The target is a phage tail fiber assembly protein from Pseudomonas.

Target sequence: MSWAIRLDGAGCRSIDSPEDVIKGFERYIATADGPPPEPVALPPTEEQAKASADLKRDELLAVAALRIAPLQDAIDLDLALHDDIERLNRWKQYRIAVNRVSSAPGYPLNITWPVAPD

Starting minibinder sequence: SMLERLQRLYNMVAAEVRKLERRIAGYENVLRTEEPSPEIRETINTMIESTREEIEWLEELLARVERKMERVRAQ

Backbone model:
């Protein structure tokens, strides 16, 4: 489940994707089930950080798949414009980068998430 | 069949549009209920506009798919 947690501690809201998070106002957290725990003063344990990062990575991969599949289908069905082909390539590069996040140094405590194409 | 493939493509893109519409509704709800600072309000408005641009792009794709389905049905 995907959540946007207020940085000021005022609460959280359910979201569909990590991309929904309002920068400077919220941060992303993922849970296996149920709502996120109440904010704590201490940083998360490595185990908590890994669980959240793994779920975020899985959600970003799912987003990429949902954006890639229709572009690939449009090409296959002879509906694609040049812009669709370039967008497809950018989403494929993004998917590769997201897939590699779990192998990068600093995972899961220090993560540089790839930026989705737009 | 061609028509079945076009219908699946239509449904996938339409579902993504609905997801992006929910994203905008979430941003609008934050603006209405949380009274964010002027800086955060500007960030939210930028995110709304970017999301609307994506919806427009996807709706143009839907229109192309729909036109092709109409041509295929006329054959």
């Amino acid at each position: 489940m995907s959540w946007a947690i207020r940085l000021d501690g005022a609460g959280c809201r359910s979201i569909d994707s990590p991309e929904d998070v309002i920068k400077g106002f919220e941060r992303y957290i993922a849970t296996a089930d149920g709502p996120p725990p109440e904010p704590v003063a201490l940083p998360p344990t490595e185990e908590q950080a890994k669980a959240s990062a793994d779920l975020k990575r899985d959600e970003l991969l799912a987003v990429a798949a949902l954006r890639i599949a229709p572009l690939q289908d449009a090409i296959d069905l002879d509906l694609a414009l040049h812009d669709d082909i370039e967008r497809l390539n950018r989403w494929k590069q993004y998917r590769i980068a997201v897939n590699r996040v779990s192998s990068a140094p600093g995972y899961p405590l220090n993560i540089t998430w790839p930026v989705a194409p737009d | 069949s061609m028509l079945e493939r076009l219908q699946r493509l239509y449904n996938m893109v339409a579902a993504e549009v609905r997801k992006l519409e929910r994203r905008i509704a979430g941003y609008e709800n934050v603006l209405r209920t949380e009274e964010p600072s002027p800086e955060i309000r500007e960030t939210i408005n930028t995110m709304i506009e970017s999301t609307r641009e994506e919806i427009e792009w996807l709706e143009e794709l839907l229109a192309r798919v729909e036109r092709k389905m109409e041509r295929v049905r006329a054959q």

All structures and binding effects described here are a model's predictions, plausible estimates rather than measurements.

What happens when the starting design, our first template, receives R23Y in helix 1 and R64A in helix 2? It underperforms in silico and cannot be placed reliably on the target. Binder Arg23 had formed salt bridges with target Glu19 and Asp20, while binder Arg64 paired with target Asp84 and hydrogen-bonded to the Leu79 backbone. Losing positive charge beside these acids may be the cause, though either replacement could be responsible. The template stays.

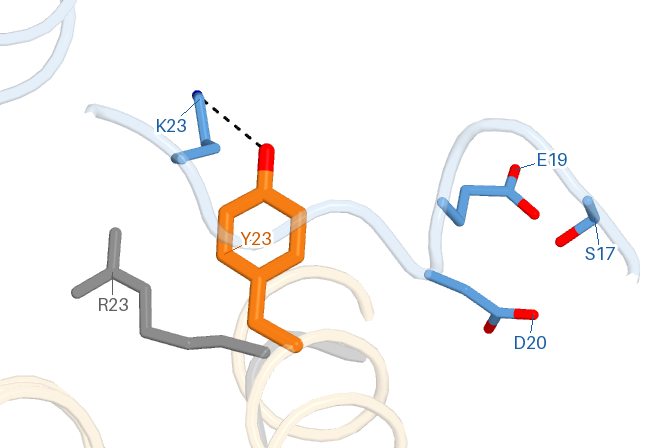
R23Y near target Glu19 and Asp20, with the old side chain in gray, the new one in orange and target residues in blue. Only one of the repeated predictions is pictured each time, with dashes for its possible hydrogen bonds; the text follows the consensus of the predictions, so the two can differ.

How does Y27L, in helix 1, fare? The modelled interaction gets weaker, and the replacement is dropped. Binder Tyr27 lay against target Asp20 and Ile22 and hydrogen-bonded to the Asp20 backbone. The variant's position is uncertain, but leucine has neither the ring nor the hydroxyl, which suggests that greasiness alone is insufficient here.

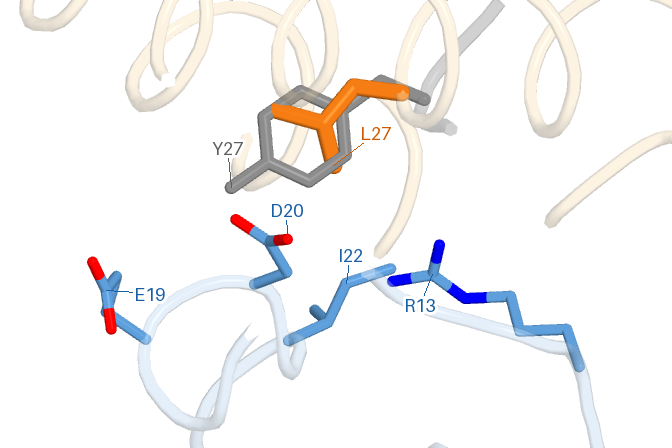
Y27L with target Glu19, Asp20 and Ile22.

What about W57Y, in helix 2? This step outperforms the template in silico by a wide margin. Binder Trp57 rested on target Leu71 and Arg87. Tyrosine keeps the Arg87 contact and adds a hydrogen bond to target Asp84, so a ring tipped with a hydroxyl appears to suit this charged patch. The variant becomes the template.

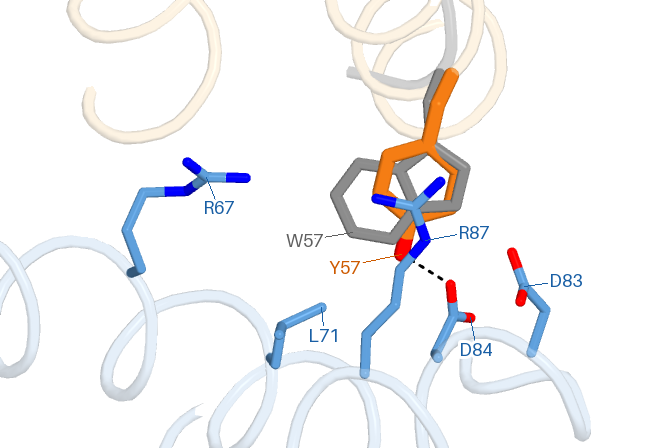
W57Y with target Leu71, Asp84 and Arg87.

Suppose M12Q and V13A in helix 1 are combined with M47S in helix 2? The modelled interaction gets much weaker, with no dependable placement, and the template is kept. Binder Met12 and Val13 had covered target Pro70, and binder Met47 touched target Ile22. Each new side chain is smaller or more polar, so lost nonpolar contact is a plausible explanation, although the blame cannot be divided.

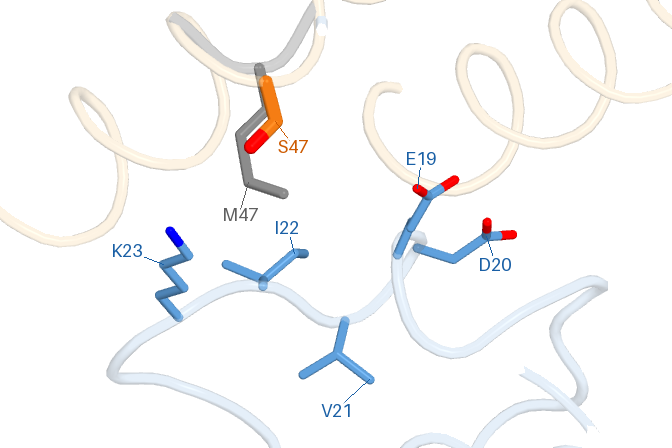
M47S near target Val21, Ile22 and Lys23, with the variant laid onto the earlier design's pose.

Where do M2L, L6Y and E16Y, all in helix 1, lead? The design underperforms badly in silico and is set aside. Binder Met2 and Leu6 had leaned on target Leu77, and binder Glu16 formed a salt bridge with target Arg67. A bulky tyrosine might fit poorly at either site, but without a trustworthy pose the contacts cannot settle it.

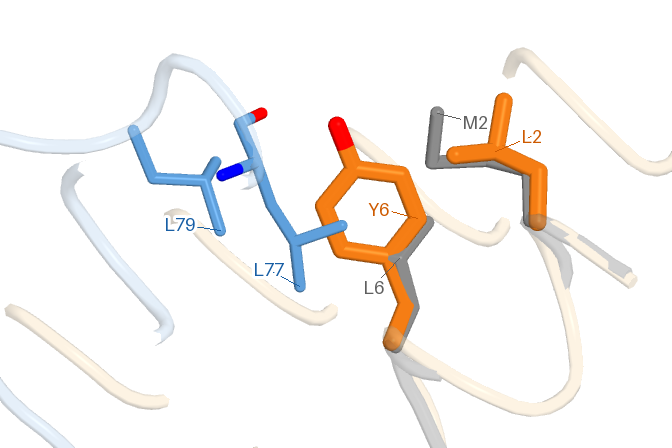
L6Y and M2L near target Leu77 and Leu79, with the variant laid onto the earlier design's pose.

What comes of E21Q in helix 1 with M47Q and L58W in helix 2? The modelled interaction gets much stronger, and all three enter the template. Binder Gln47 trades methionine's contact with target Ile22 for hydrogen bonds to the backbone of target Val21 and Lys23. Binder Trp58 reaches target Pro70 and Leu71, whereas leucine had no lasting contact. Binder position 21 stays off the target. An amide meeting exposed backbone and a large ring covering nonpolar surface could both help, but neither is tested alone.

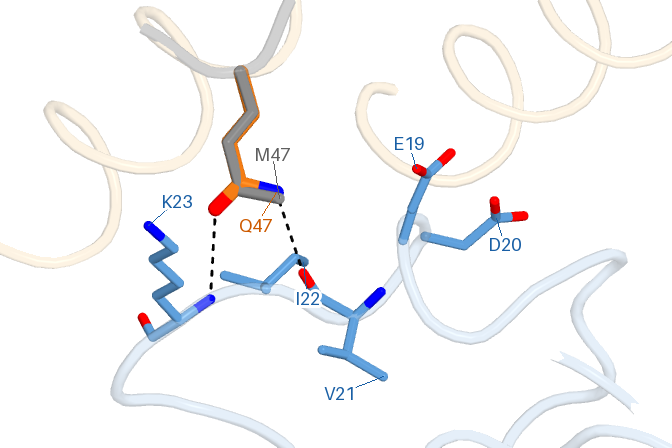
M47Q with target Val21, Ile22 and Lys23.

Do R5K in helix 1 and E56A in helix 2 make a difference? Performance in silico is essentially unchanged, so neither is kept. Binder Lys5 lies against target Leu77 as arginine did, presumably through the hydrocarbon stretch both possess. Binder position 56 makes no regular contact in either form.

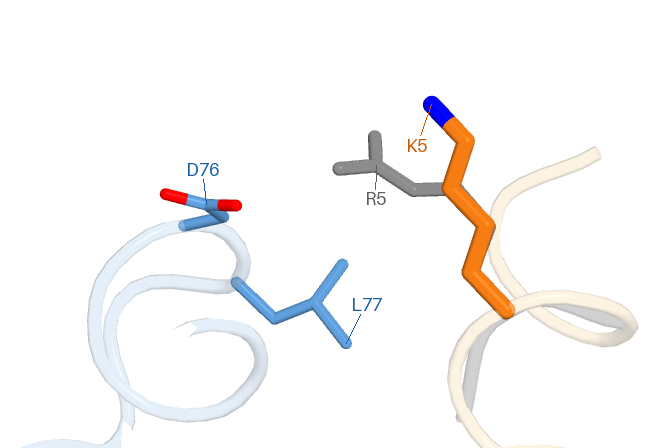
R5K beside target Asp76 and Leu77.

How does the design respond to R64L, in helix 2? It underperforms sharply in silico, and arginine stays. Binder Leu64 still touches target Leu81 but loses the salt bridge to Asp84 and the hydrogen bond to the Leu79 backbone. Since this replacement comes alone, it points to arginine's charged tip as the valuable part, which also fits the earlier result involving alanine.

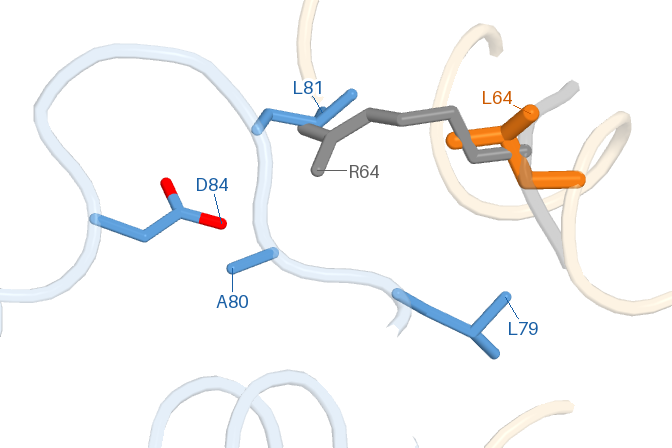
R64L with target Leu79, Leu81 and Asp84.

And S50A, E56A and E60G, along helix 2? The modelled interaction holds about level, and the template stands. None of these binder positions engages the target consistently before or after, which probably explains why even glycine, usually unfavorable in a helix, is tolerated.

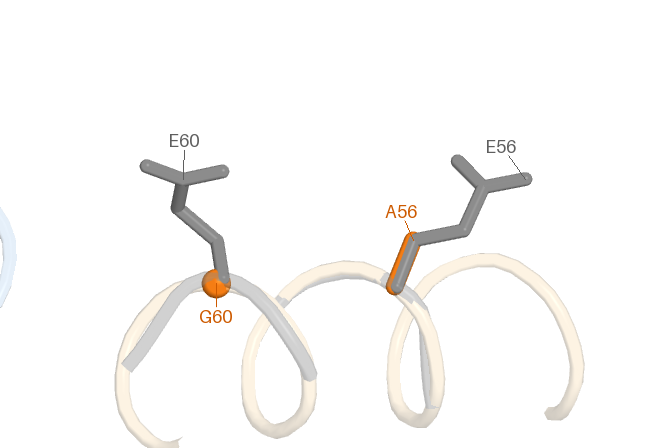
E60G and E56A, with no target residue close enough to be drawn.

What if L6I and R23H in helix 1 accompany W58V in helix 2? The modelled interaction becomes far weaker, the binder's position is left in doubt, and the step is discarded. Binder Leu6 had touched target Leu77, binder Arg23 paired with target Glu19 and Asp20, and binder Trp58 covered target Pro70 and Leu71. Histidine is shorter than arginine and mostly uncharged, valine offers little of tryptophan's surface, and isoleucine branches closer to the backbone than leucine. Any of these could contribute.

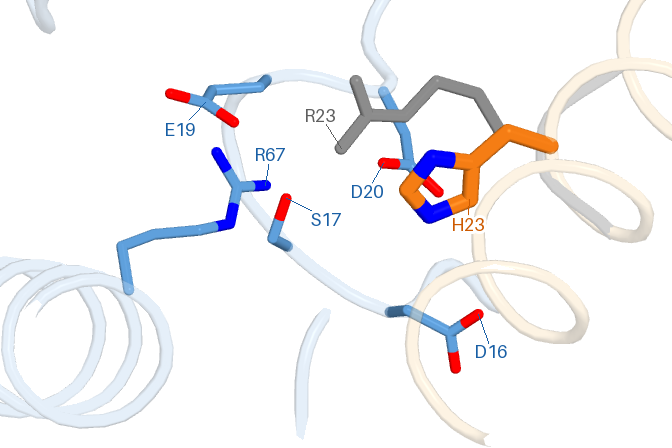
R23H near target Ser17, Glu19 and Asp20, with the variant laid onto the earlier design's pose.

What is the effect of E28Q in helix 1 with E70A in helix 2? The variant performs much like the template in silico and is not adopted. Neither binder position has a persistent target contact, old or new, so these negative charges seem dispensable.

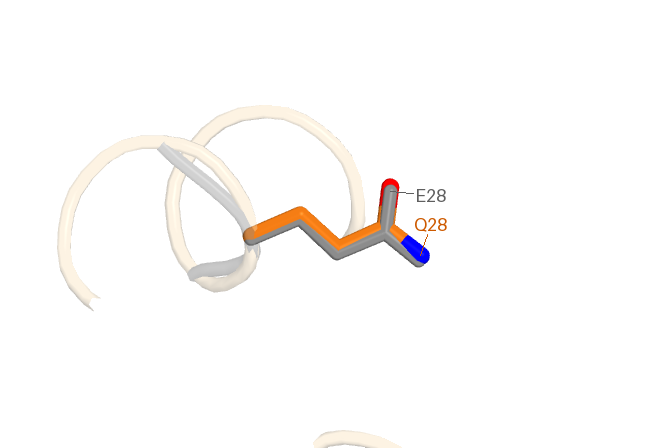
E28Q, with no target residue near enough to be drawn.

How does R8K, in helix 1, compare? The modelled interaction is about as strong as before, and Arg8 remains. Binder Lys8 does form a salt bridge with target Asp73, where arginine had no stable partner. An added ion pair need not bring a predicted gain, perhaps because water competes for both charges.

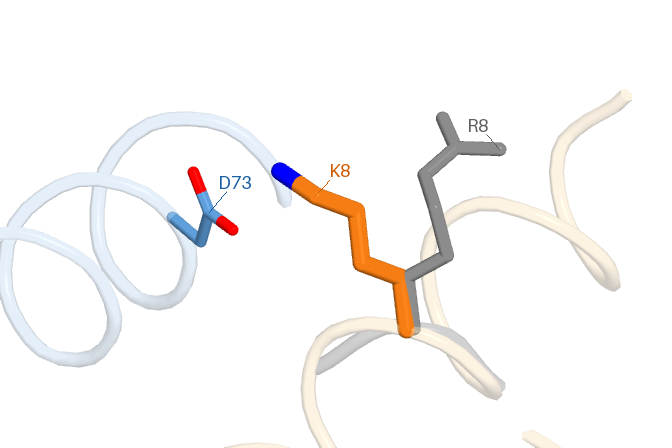
R8K with target Asp73.

What follows from I40V and V65L, both in helix 2? This pair underperforms heavily in silico and is not carried forward. The shorter binder Val40 keeps target Phe25 but loses Gly24. Binder Leu65 presses on target Leu79, which valine only grazed, while neighboring binder Arg64 loses its hydrogen bond to that residue's backbone. The extra bulk may displace a useful polar contact, though the trimming at position 40 could matter too.

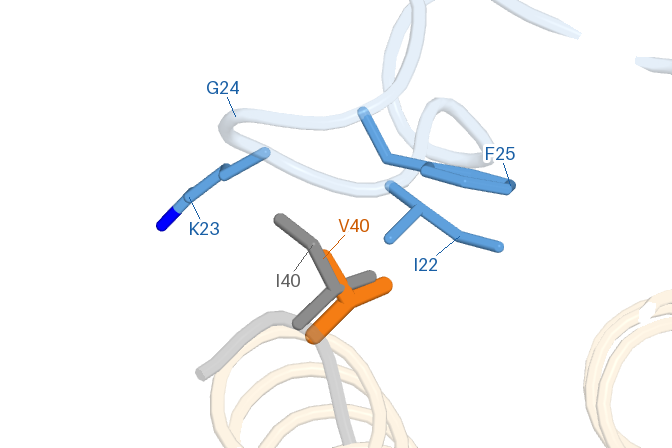
I40V with target Ile22, Gly24 and Phe25.

What do Q47M and Y57W, which restore starting residues in helix 2, do together? The modelled interaction gets much weaker, so the template is retained. Binder Met47 returns to target Ile22 without the backbone hydrogen bonds to Val21 and Lys23, and binder Trp57 lacks the bond to target Asp84. Binder Trp58 also slips off target Leu71. This agrees with the earlier gain from Tyr57 but does not isolate the worth of Gln47.

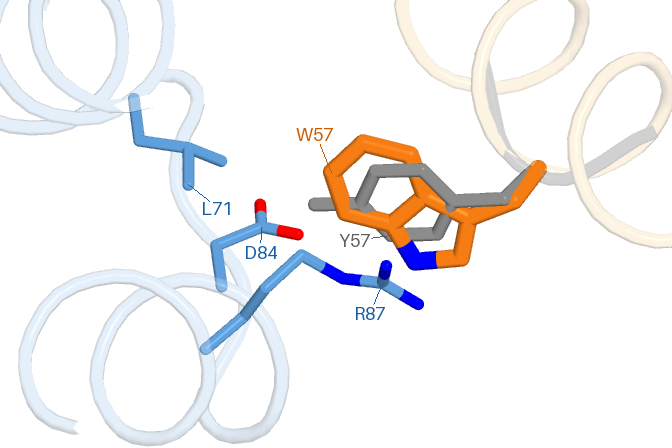
Y57W with target Leu71, Asp84 and Arg87.

What does R5K do by itself? It makes no appreciable difference in silico, and the template is unchanged. Either side chain at binder position 5 rests on target Leu77, so the choice of basic group seems unimportant.

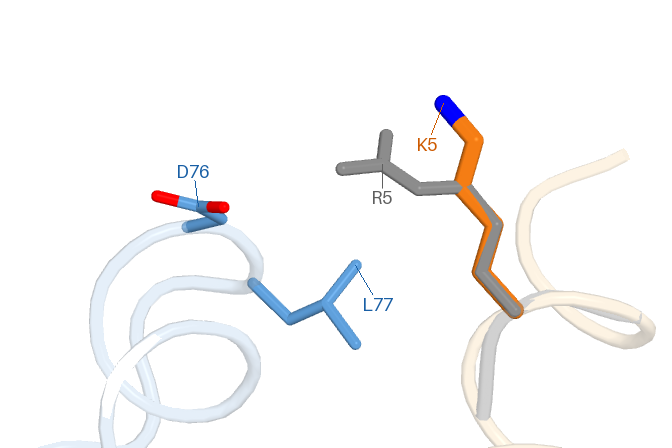
R5K next to target Asp76 and Leu77.

And when R5K is paired with E16L, also in helix 1? The design outperforms the template in silico and replaces it. Binder Lys5 stays on target Leu77. Binder Leu16 gives up glutamate's salt bridge to target Arg67, yet still lies against that residue and now reaches target Leu66. Because R5K alone was neutral, E16L probably supplies the gain, perhaps by covering Leu66 and the hydrocarbon stem of Arg67.

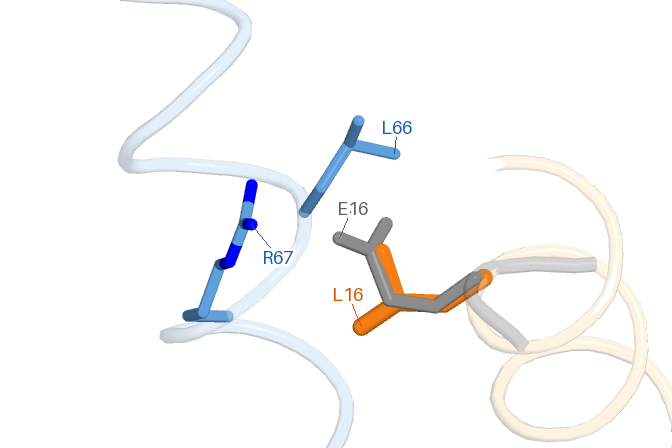
E16L with target Leu66 and Arg67.

How do L20Q and V30W in helix 1 fare alongside I40F in helix 2? The modelled interaction weakens, and none is retained. Binder Val30 had nestled among target Arg13, Ile22 and Phe25, whereas tryptophan keeps only Ile22. Binder Phe40 touches target Phe25 but loses Gly24, and binder position 20 remains peripheral. Binder Arg22 also loses its salt bridge to target Asp16. The large rings may fit this region poorly, though their effects are not separated.

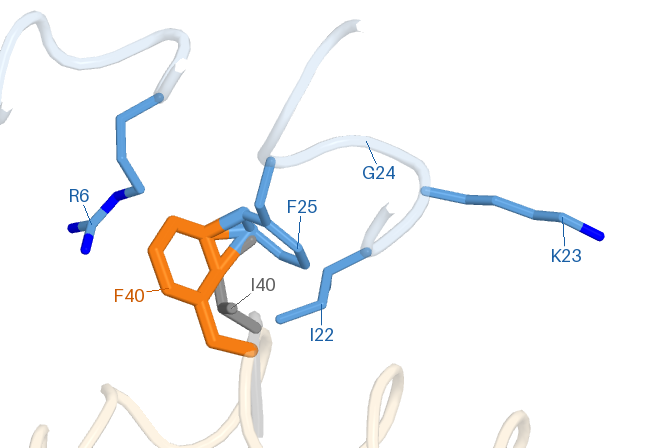
I40F with target Ile22, Gly24 and Phe25.

What about K5L and L16F, both in helix 1? In silico the result is roughly a tie, so the template stands. Binder Leu5 still meets target Leu77, and binder Phe16 covers target Leu66 and Arg67 as leucine did. Both sites appear to accept different shapes of hydrocarbon. Binder Arg64 loses its salt bridge to target Asp84 without an evident penalty, which the contacts do not explain.

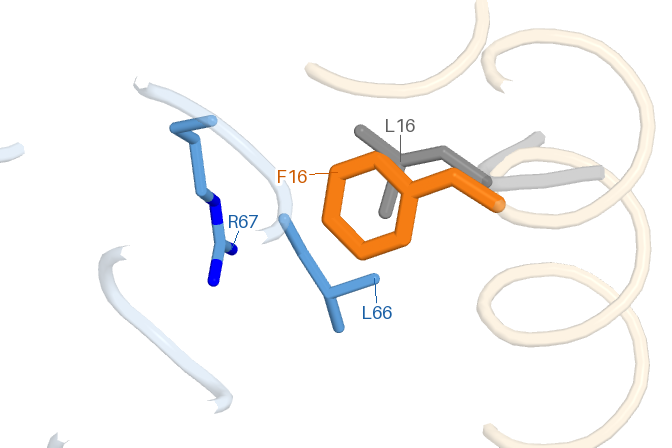
L16F with target Leu66 and Arg67.

The best design overall carries R5K, E16L, E21Q, M47Q, W57Y and L58W. It far outperforms the starting design in silico, and its interface is predicted with confidence.

Final sequence: SMLEKLQRLYNMVAALVRKLQRRIAGYENVLRTEEPSPEIRETINTQIESTREEIEYWEELLARVERKMERVRAQ

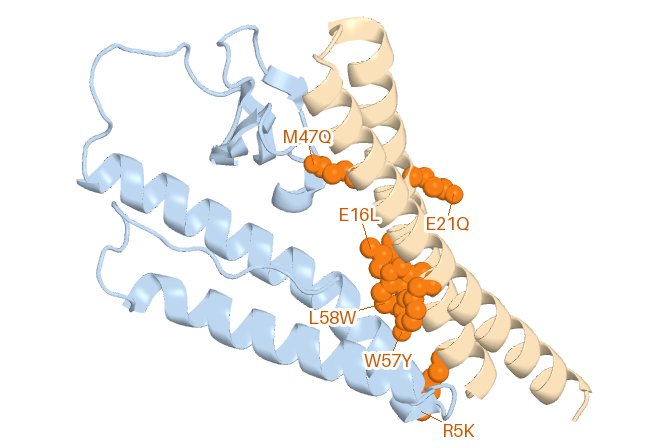
The whole final complex, with the target in pale blue, the binder in pale orange and side chains that differ from the start as orange spheres.

So what does this target want from a binder? The predictions most clearly favor Tyr57 reaching target Asp84, Arg64 meeting Asp84 and the Leu79 backbone, and Tyr27 at the Asp20 backbone. They also favor a nonpolar side chain, leucine or phenylalanine, at binder position 16 against target Leu66 and Arg67. With less certainty, because the replacements came in groups, they favor Arg23 beside target Glu19 and Asp20, Gln47 along the Val21 and Lys23 backbone, and Trp58 over Pro70 and Leu71. The same caution applies to keeping binder Met12 and Val13 on target Pro70, Met2 and Leu6 on Leu77, and Val30 and Ile40 around Phe25.

The predictions argue against leucine at binder position 27 or 64 and tryptophan at 57, and more tentatively against large rings at 30 and 40 or extra bulk at 65. Replacements at binder positions 5, 8, 28, 50, 56, 60 and 70 make little computed difference.